User: The target is a PIN domain nuclease from Planctomycetales: MGAVKLLLDTCAFLWLATEPKRLSKAVTEALDDVTNERWLSDVTLWEISLKHSIGKLPLPEPPRDWIPKQTAFFDLQPLHIDAQAIFQSAELPNVHRDPFDRLLAAQAIGGAFRFLTIDEAFDDLGVDRLW

The starting nanobody, numbered sequentially along its chain, is: QVQLVESGGGLVQAGGSLRLSCAASGFTIEGLDLWWYRQAPGKEREWVAAIVELGPLIWYADSVKGRFTISRDNAKNTVYLQMNSLKPEDTAVYYCNVADTSNYFNVKEYWGQGTQVTVSA

Backbone model:
């Protein structure tokens, strides 16, 4: 196996950018390992943008300006949404999860990502979770 | 009967401390976005602290960072704001806000009636 592909969930990305001490030691070490790939999903861009637009996520600047600065600083690769991930998100086990979480989980499974999330509920969706 | 009730305000000298409480009834605060706002006389209402349910992520306005601490106790269904090193410019009515953002096209918000904080020089 080559480099491990790491996919940040929305919370992990926000903590990386604002309060990195909140990340676990395991996640920090994985992100610091230069052999690993660091990925950020369009789903996270969408969730942050929506929550900011309703006034319920304070950011230093609008998401269209803020997120690209973070992705450049942390060398995050973009993970785009494709139809396969969309279809798979509806086919995941029936748990009470919001559509953003289900789509992230589908991307993580379909792309063989190690999914960086503190939320243990993702274990029920079949992701390879790290925290 | 959905309700948020703030308490703990009062008069305090500069440099002092206060702890505000916001008790929720009729709904559960766990999993919801939790906010403190304040409004000084003649000014617009502004946020000062938040627990945003994306992790959770805790935010503070620059003017209060390092002095105020937001927290919650889910068992008591209560939100807190610990205010230390108070300054006269912190004088305001403080409002608790709880938001259910599980549907971004129909956000449900709850507001308290506010509690007065007055900081004398």
């Amino acid at each position: 196996m080559g480099a491990v592909k790491l996919l940040l969930d929305t919370c992990a990305f926000l903590w990386l950018a604002t309060e990195p001490k909140r990340l676990s030691k395991a996640v920090t070490e994985a992100l610091d390992d230069v052999t690993n790939e660091r990925w950020l999903s369009d789903v996270t861009l969408w969730e942050i943008s929506l929550k900011h637009s309703i006034g319920k996520l304070p950011l230093p600047e609008p998401p269209r300006d803020w997120i690209p600065k973070q992705t450049a600083f942390f060398d995050l690769q973009p993970l785009h949404i494709d139809a396969q991930a969309i279809f798979q998100s509806a086919e995941l086990p029936n748990v009470h999860r919001d559509p953003f979480d289900r789509l992230l989980a589908a991307q993580a499974i379909g792309g063989a990502f190690r999914f960086l999330t503190i939320d243990e509920a993702f274990d029920d969706l079949g992701v390879d979770r790290l925290w | 009967q959905v309700q948020l009730v703030e308490s703990g305000g009062g008069l305090v000298q500069a440099g002092g401390s206060l702890r505000l409480s916001c008790a929720a009834s009729g709904f559960t605060i766990e999993g919801l976005d939790l906010w403190w706002y304040r409004q000084a006389p003649g000014k617009e209402r502004e946020w000062v602290a938040a627990i945003v349910e994306l992790g959770p992520l805790i935010w503070y306005a620059d003017s209060v960072k390092g002095r105020f601490t937001i927290s919650r106790d889910n068992a008591k269904n209560t939100v807190y704001l610990q205010m230390n090193s108070l300054k006269p410019e912190d004088t305001a009515v403080y409002y608790c806000n709880v938001a259910d953002t599980s549907n971004y096209f129909n956000v449900k918000e709850y507001w308290g009636q506010g509690t007065q904080v007055t900081v004398s020089a």

All structures and binding outcomes here come from computation, not measurement. Is predicted binding increased, decreased or unchanged by V107I in CDR3?

Advisor: Essentially unchanged. Valine and isoleucine both rest against target I54, and the extra carbon finds no new partner. The starting design remains the current lead.

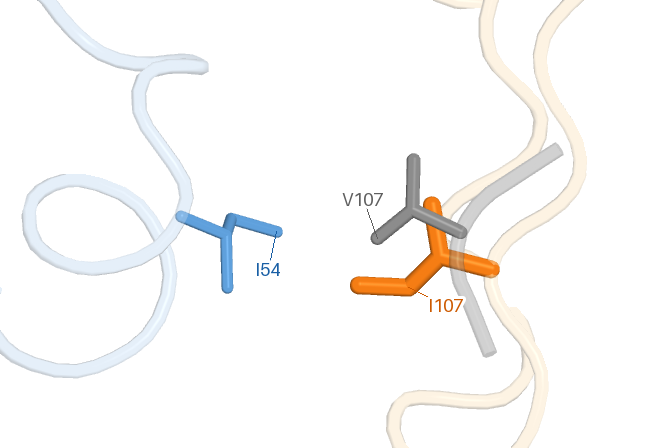
V107I beside target I54, with the old side chain gray, the new one orange and the target blue. Each close-up shows one of several predicted models, with close polar atoms joined by dashes; the text counts only contacts that most of the models share.

User: What happens to binding if we go with W35D in CDR1?

Advisor: It is predicted to weaken, so W35 stays. The tryptophan lies against target K56 and P58, whereas aspartate only forms a salt bridge with K56. Binder Y37 also loses its hydrogen bond to K56. The bridge and new packing by binder D33 and V52 apparently cannot compensate.

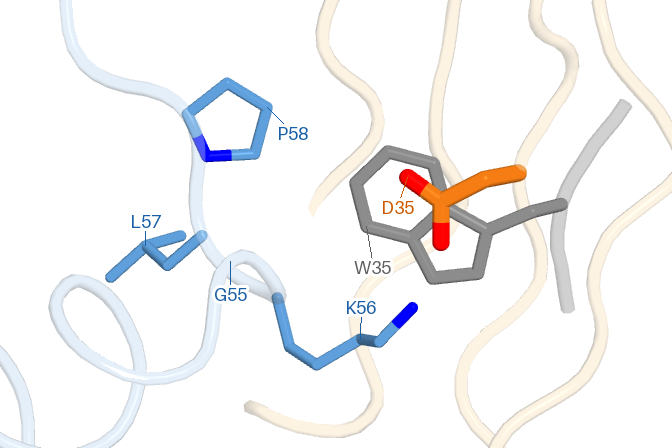
W35D with target G55, K56, L57 and P58.

User: What is the expected affinity change for V52L and G55I in CDR2 with Y104N in CDR3?

Advisor: A large decrease, with no reliable bound model. In the current lead, V52 touches target K51, G55 grazes target C11 and W15, and Y104 covers target L50, K51, I54 and F100. Crowding in CDR2 or loss of the aromatic ring could be responsible. None of the three is kept.

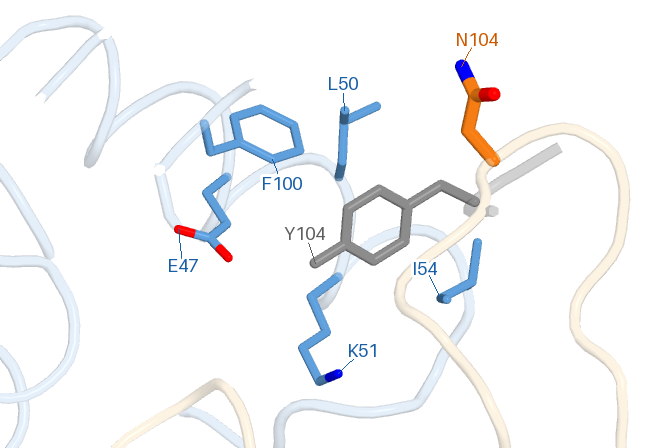
Y104N overlaid on the earlier pose, near target L50, K51, I54 and F100.

User: What do D33N, I58Y and Y104Q, one in each CDR, do to the strength of the complex?

Advisor: They weaken it greatly in the prediction, leaving its geometry uncertain, and are dropped. Binder D33 gives up the charge that pairs with target K51, Y104 loses its ring, and I58, which only brushes target E19 and R22, grows bulkier. Their effects cannot be separated.

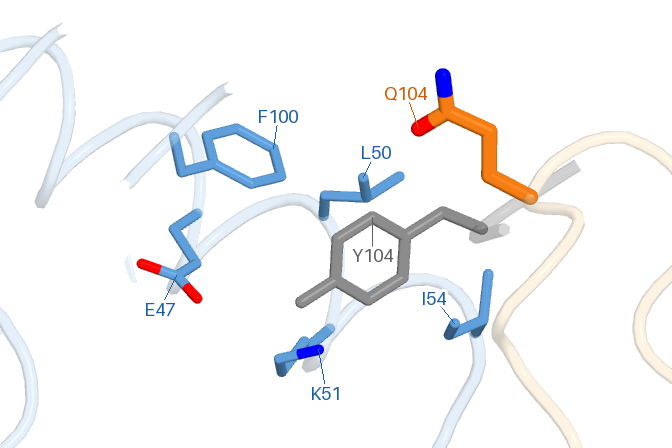
Y104Q with target E47, L50, K51, I54 and F100.

User: Characterise the effect on binding of W59F in CDR2 with A99T and V107I in CDR3.

Advisor: Favourable: predicted binding improves, and this becomes the current lead. T99 still packs against target K56 and adds a hydrogen bond to it, as threonine's hydroxyl allows. The smaller F59 retains target L57 and P58 but releases T18 and L59. I107 stays on target I54, while binder T101 loses its packing against I54 and K56. The new hydrogen bond may help, but this variant isolates no single substitution.

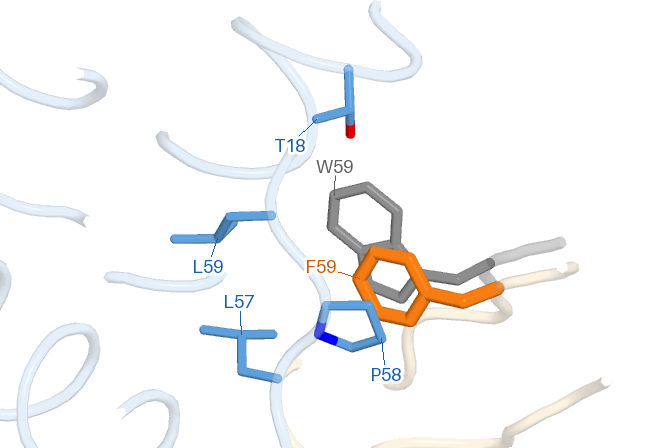
W59F with target T18, L57, P58 and L59.

User: How would you classify the effect of D33R, L57R and T101E, spread across the three CDRs?

Advisor: Predicted binding is sharply decreased, with no dependable placement, so the current lead stands. Its D33 forms a salt bridge and its T101 a hydrogen bond with target K51, while its L57 meets target L14 and W15. R33 might repel the lysine, and R57 puts charge where a hydrophobic contact was, but any of the three could contribute.

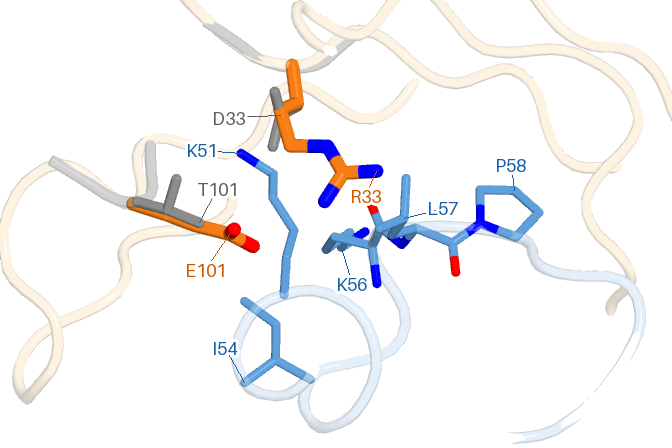
D33R and T101E overlaid on the earlier pose, near target K51, I54 and K56.

User: What happens if we go with D33W, W35Q and Y104F?

Advisor: Modelled binding gets much weaker, and no convincing complex emerges. The variant removes the acid facing target K51, the ring against target K56 and P58, and the hydroxyl of the tyrosine beside target L50 and F100. The CDR1 substitutions are chemically more drastic, though their share is unknown. All are discarded.

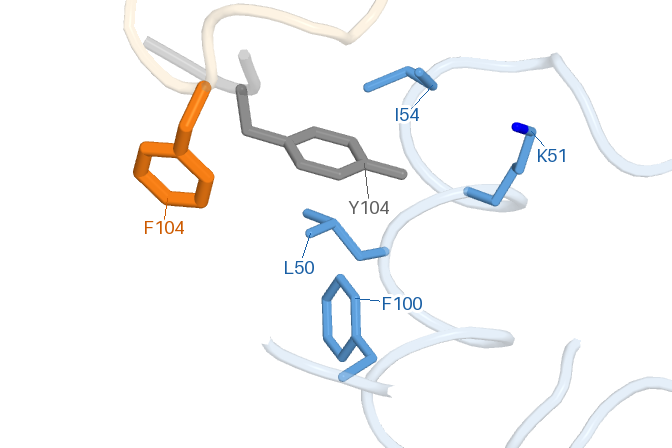
Y104F overlaid on the earlier pose, near target L50, K51, I54 and F100.

User: What affinity change is expected for N97D in CDR3?

Advisor: None to speak of. A hydrogen bond to target K56 becomes a salt bridge, whose attraction may be offset by the cost of stripping water from a charge. The current lead keeps N97.

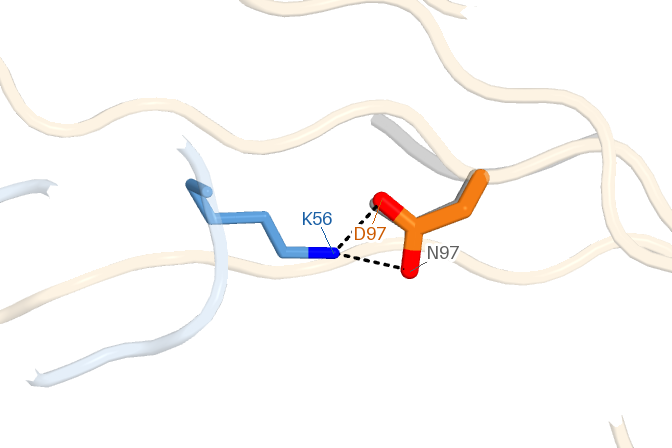
N97D beside target K56.

User: What does the reversal F59W do to the strength of the complex?

Advisor: It is predicted to weaken it. Tryptophan regains target T18 and keeps P58, but loses target L57. Phenylalanine is therefore preferred in this background and stays, perhaps because its smaller ring sits better against that leucine.

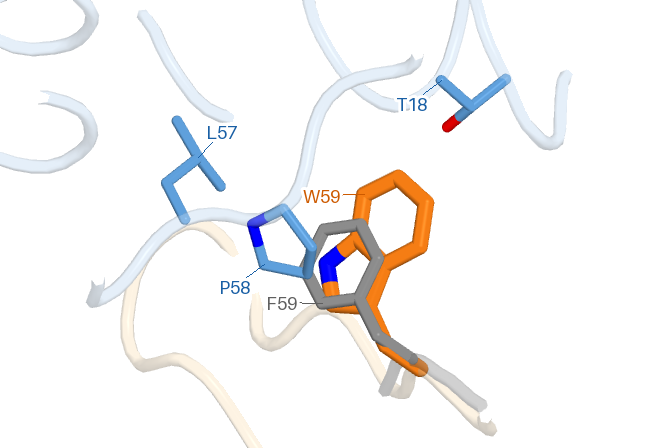
F59W with target T18, L57 and P58.

User: Characterise the effect of G55I alone.

Advisor: Strongly unfavourable: predicted binding suffers, and the nanobody has no trustworthy placement. Binder G55 only skims target C11 and W15, and a large branched side chain probably does not fit well there. This rejected substitution could by itself account for the result of V52L, G55I and Y104N.

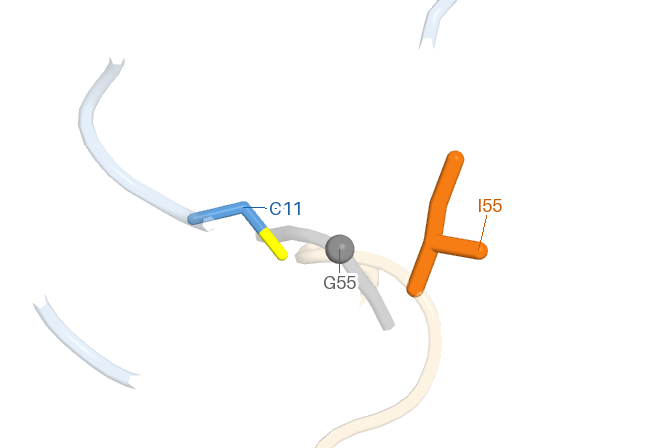
G55I beside target C11.

User: Is binding increased, decreased or unchanged by L34V in CDR1?

Advisor: About unchanged in the prediction. Although its neighbours in the chain both reach the target, position 34 makes no lasting contact as either residue. L34 stays.

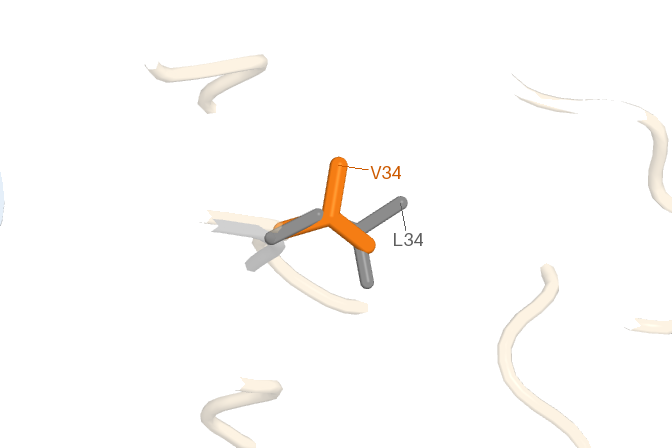
L34V, with no target residue close enough to draw.

User: What happens to binding with G55A?

Advisor: It is predicted to improve, making this the current lead. Alanine packs against target C11, L14 and W15, where glycine made hardly any contact. A methyl group seems to fill a shallow hydrophobic space that accommodates isoleucine poorly.

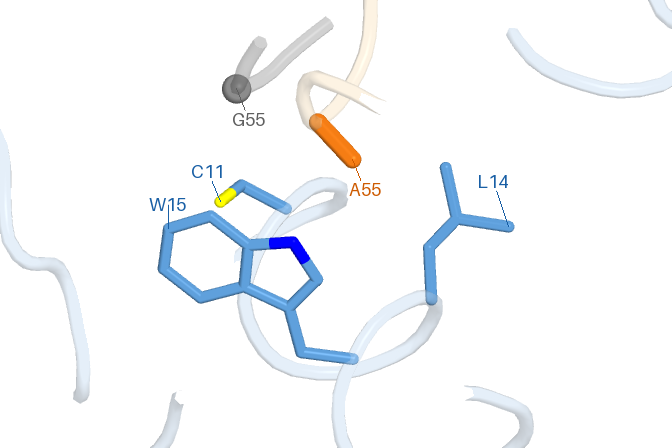
G55A with target C11, L14 and W15.

User: What is the expected affinity change for the binder's L57R on its own?

Advisor: A decrease, so leucine stays. It rests on target L14, whereas arginine finds no stable partner, and binder P56 loses its backbone hydrogen bond to target W15. The hydrophobic contact plausibly helps seat CDR2.

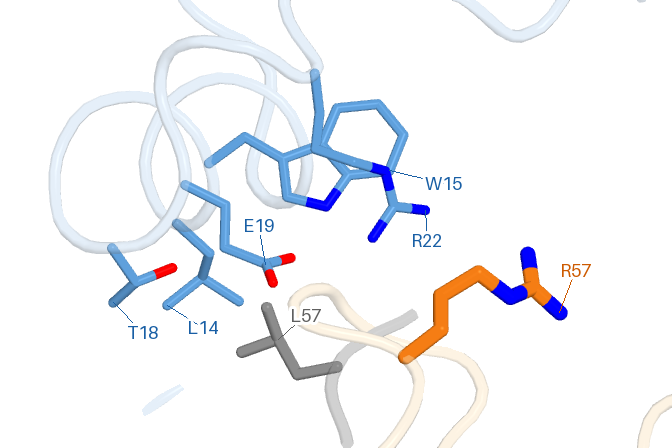
Binder L57R with target L14, W15, T18, E19 and R22.

User: What does P56E in CDR2 do to the strength of the complex?

Advisor: It strengthens the modelled complex and joins the current lead. Proline's backbone hydrogen bond to target W15 gives way to a backbone hydrogen bond and a salt bridge with target R22. Binder A55 now bonds to W15 through the backbone, and binder E53 gains a salt bridge with target K51, although binder L54 leaves target L57. Both the new charge and release from proline's rigid ring may help.

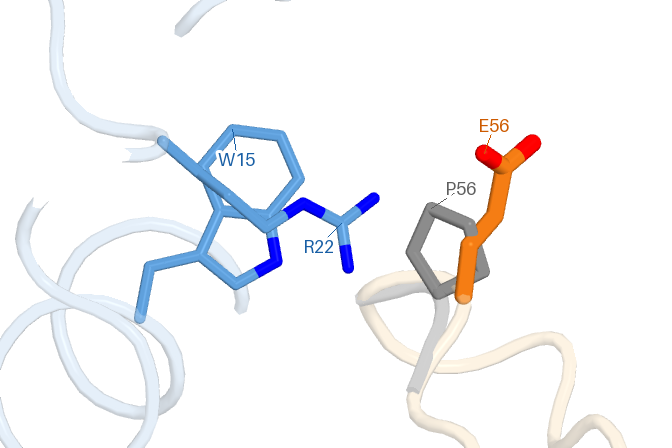
P56E with target W15 and R22.

User: Characterise the effect of A55I.

Advisor: Very unfavourable for predicted binding, so A55 stays. Isoleucine still touches target C11 and L14, but loses the packing on W15 and the backbone hydrogen bond to R22. Binder E53 loses its bridge to target K51, and binder L54 leaves target T10 and L14, though binder L57 gains target W15. The extra bulk appears to displace the loop.

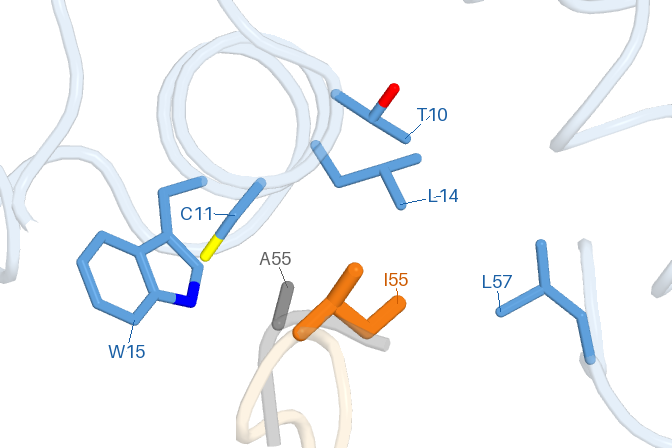
A55I with target T10, C11, L14, W15 and L57.

User: Classify the effect of A55P, L57R and N97D together.

Advisor: Predicted binding is greatly decreased, and the current lead holds. R57 and D97 form salt bridges with target E19 and K56, respectively, but P55 loses target C11 and both backbone hydrogen bonds. Binder positions 54 and 57 leave target L14, E53 loses target K51, and F59 loses target L57. Proline's constrained backbone may contribute, but L57R is also unfavourable alone in an earlier background, so the cause is not isolated.

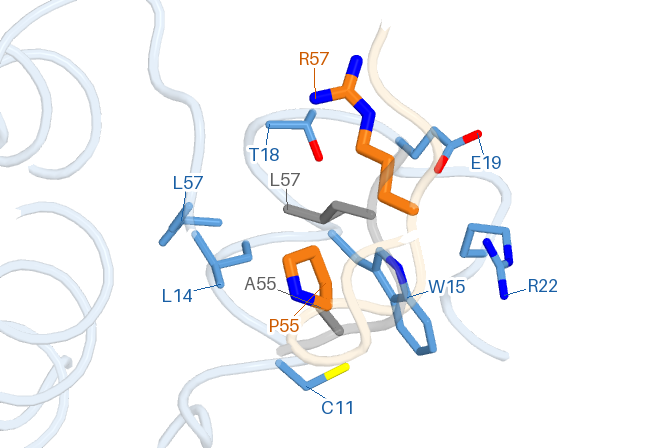
Binder A55P and L57R with target C11, L14, W15, T18, E19 and R22.

User: Which design is best overall?

Advisor: The one carrying G55A, P56E, W59F, A99T and V107I. It is predicted to bind far better than the start, with a confidently modelled interface.

Its sequence is: QVQLVESGGGLVQAGGSLRLSCAASGFTIEGLDLWWYRQAPGKEREWVAAIVELAELIFYADSVKGRFTISRDNAKNTVYLQMNSLKPEDTAVYYCNVTDTSNYFNIKEYWGQGTQVTVSA

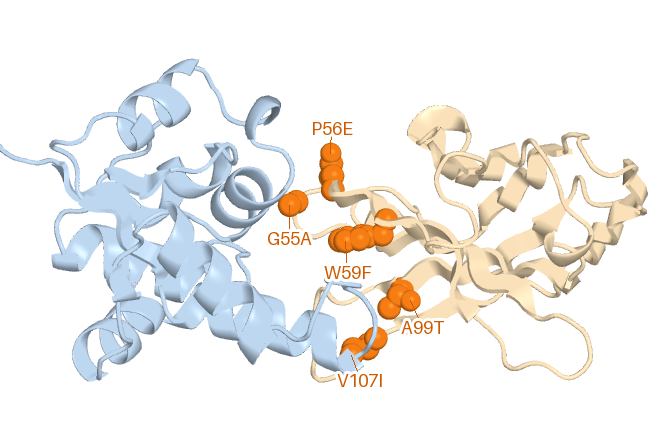
The whole final complex, with the target pale blue, the binder pale orange and the side chains that differ from the start as orange spheres.

User: What does this target want from a binder?

Advisor: The predictions favour acidic and polar partners for its basic residues. Target K51 is met by binder D33, E53 and T101, target K56 by binder Y37, N97, T99 and E109, and target R22 by binder E56.

They also favour well-fitted hydrophobic contacts. Binder L54, A55 and L57 cover the helix around target L14, with alanine the best residue tried at 55. The binder's aromatic W35, W47 and F59 gather around target P58, with phenylalanine preferred to tryptophan at 59. Binder Y104 covers target L50, I54 and F100, though it is never changed alone, and valine or isoleucine serves at 107.

They argue against isoleucine at binder position 55, arginine at 57 and aspartate at 35, and suggest caution with D33 and Y104, whose replacements appear only in poorly faring combinations. An added salt bridge is not expected to pay for itself when it costs existing packing and hydrogen bonds.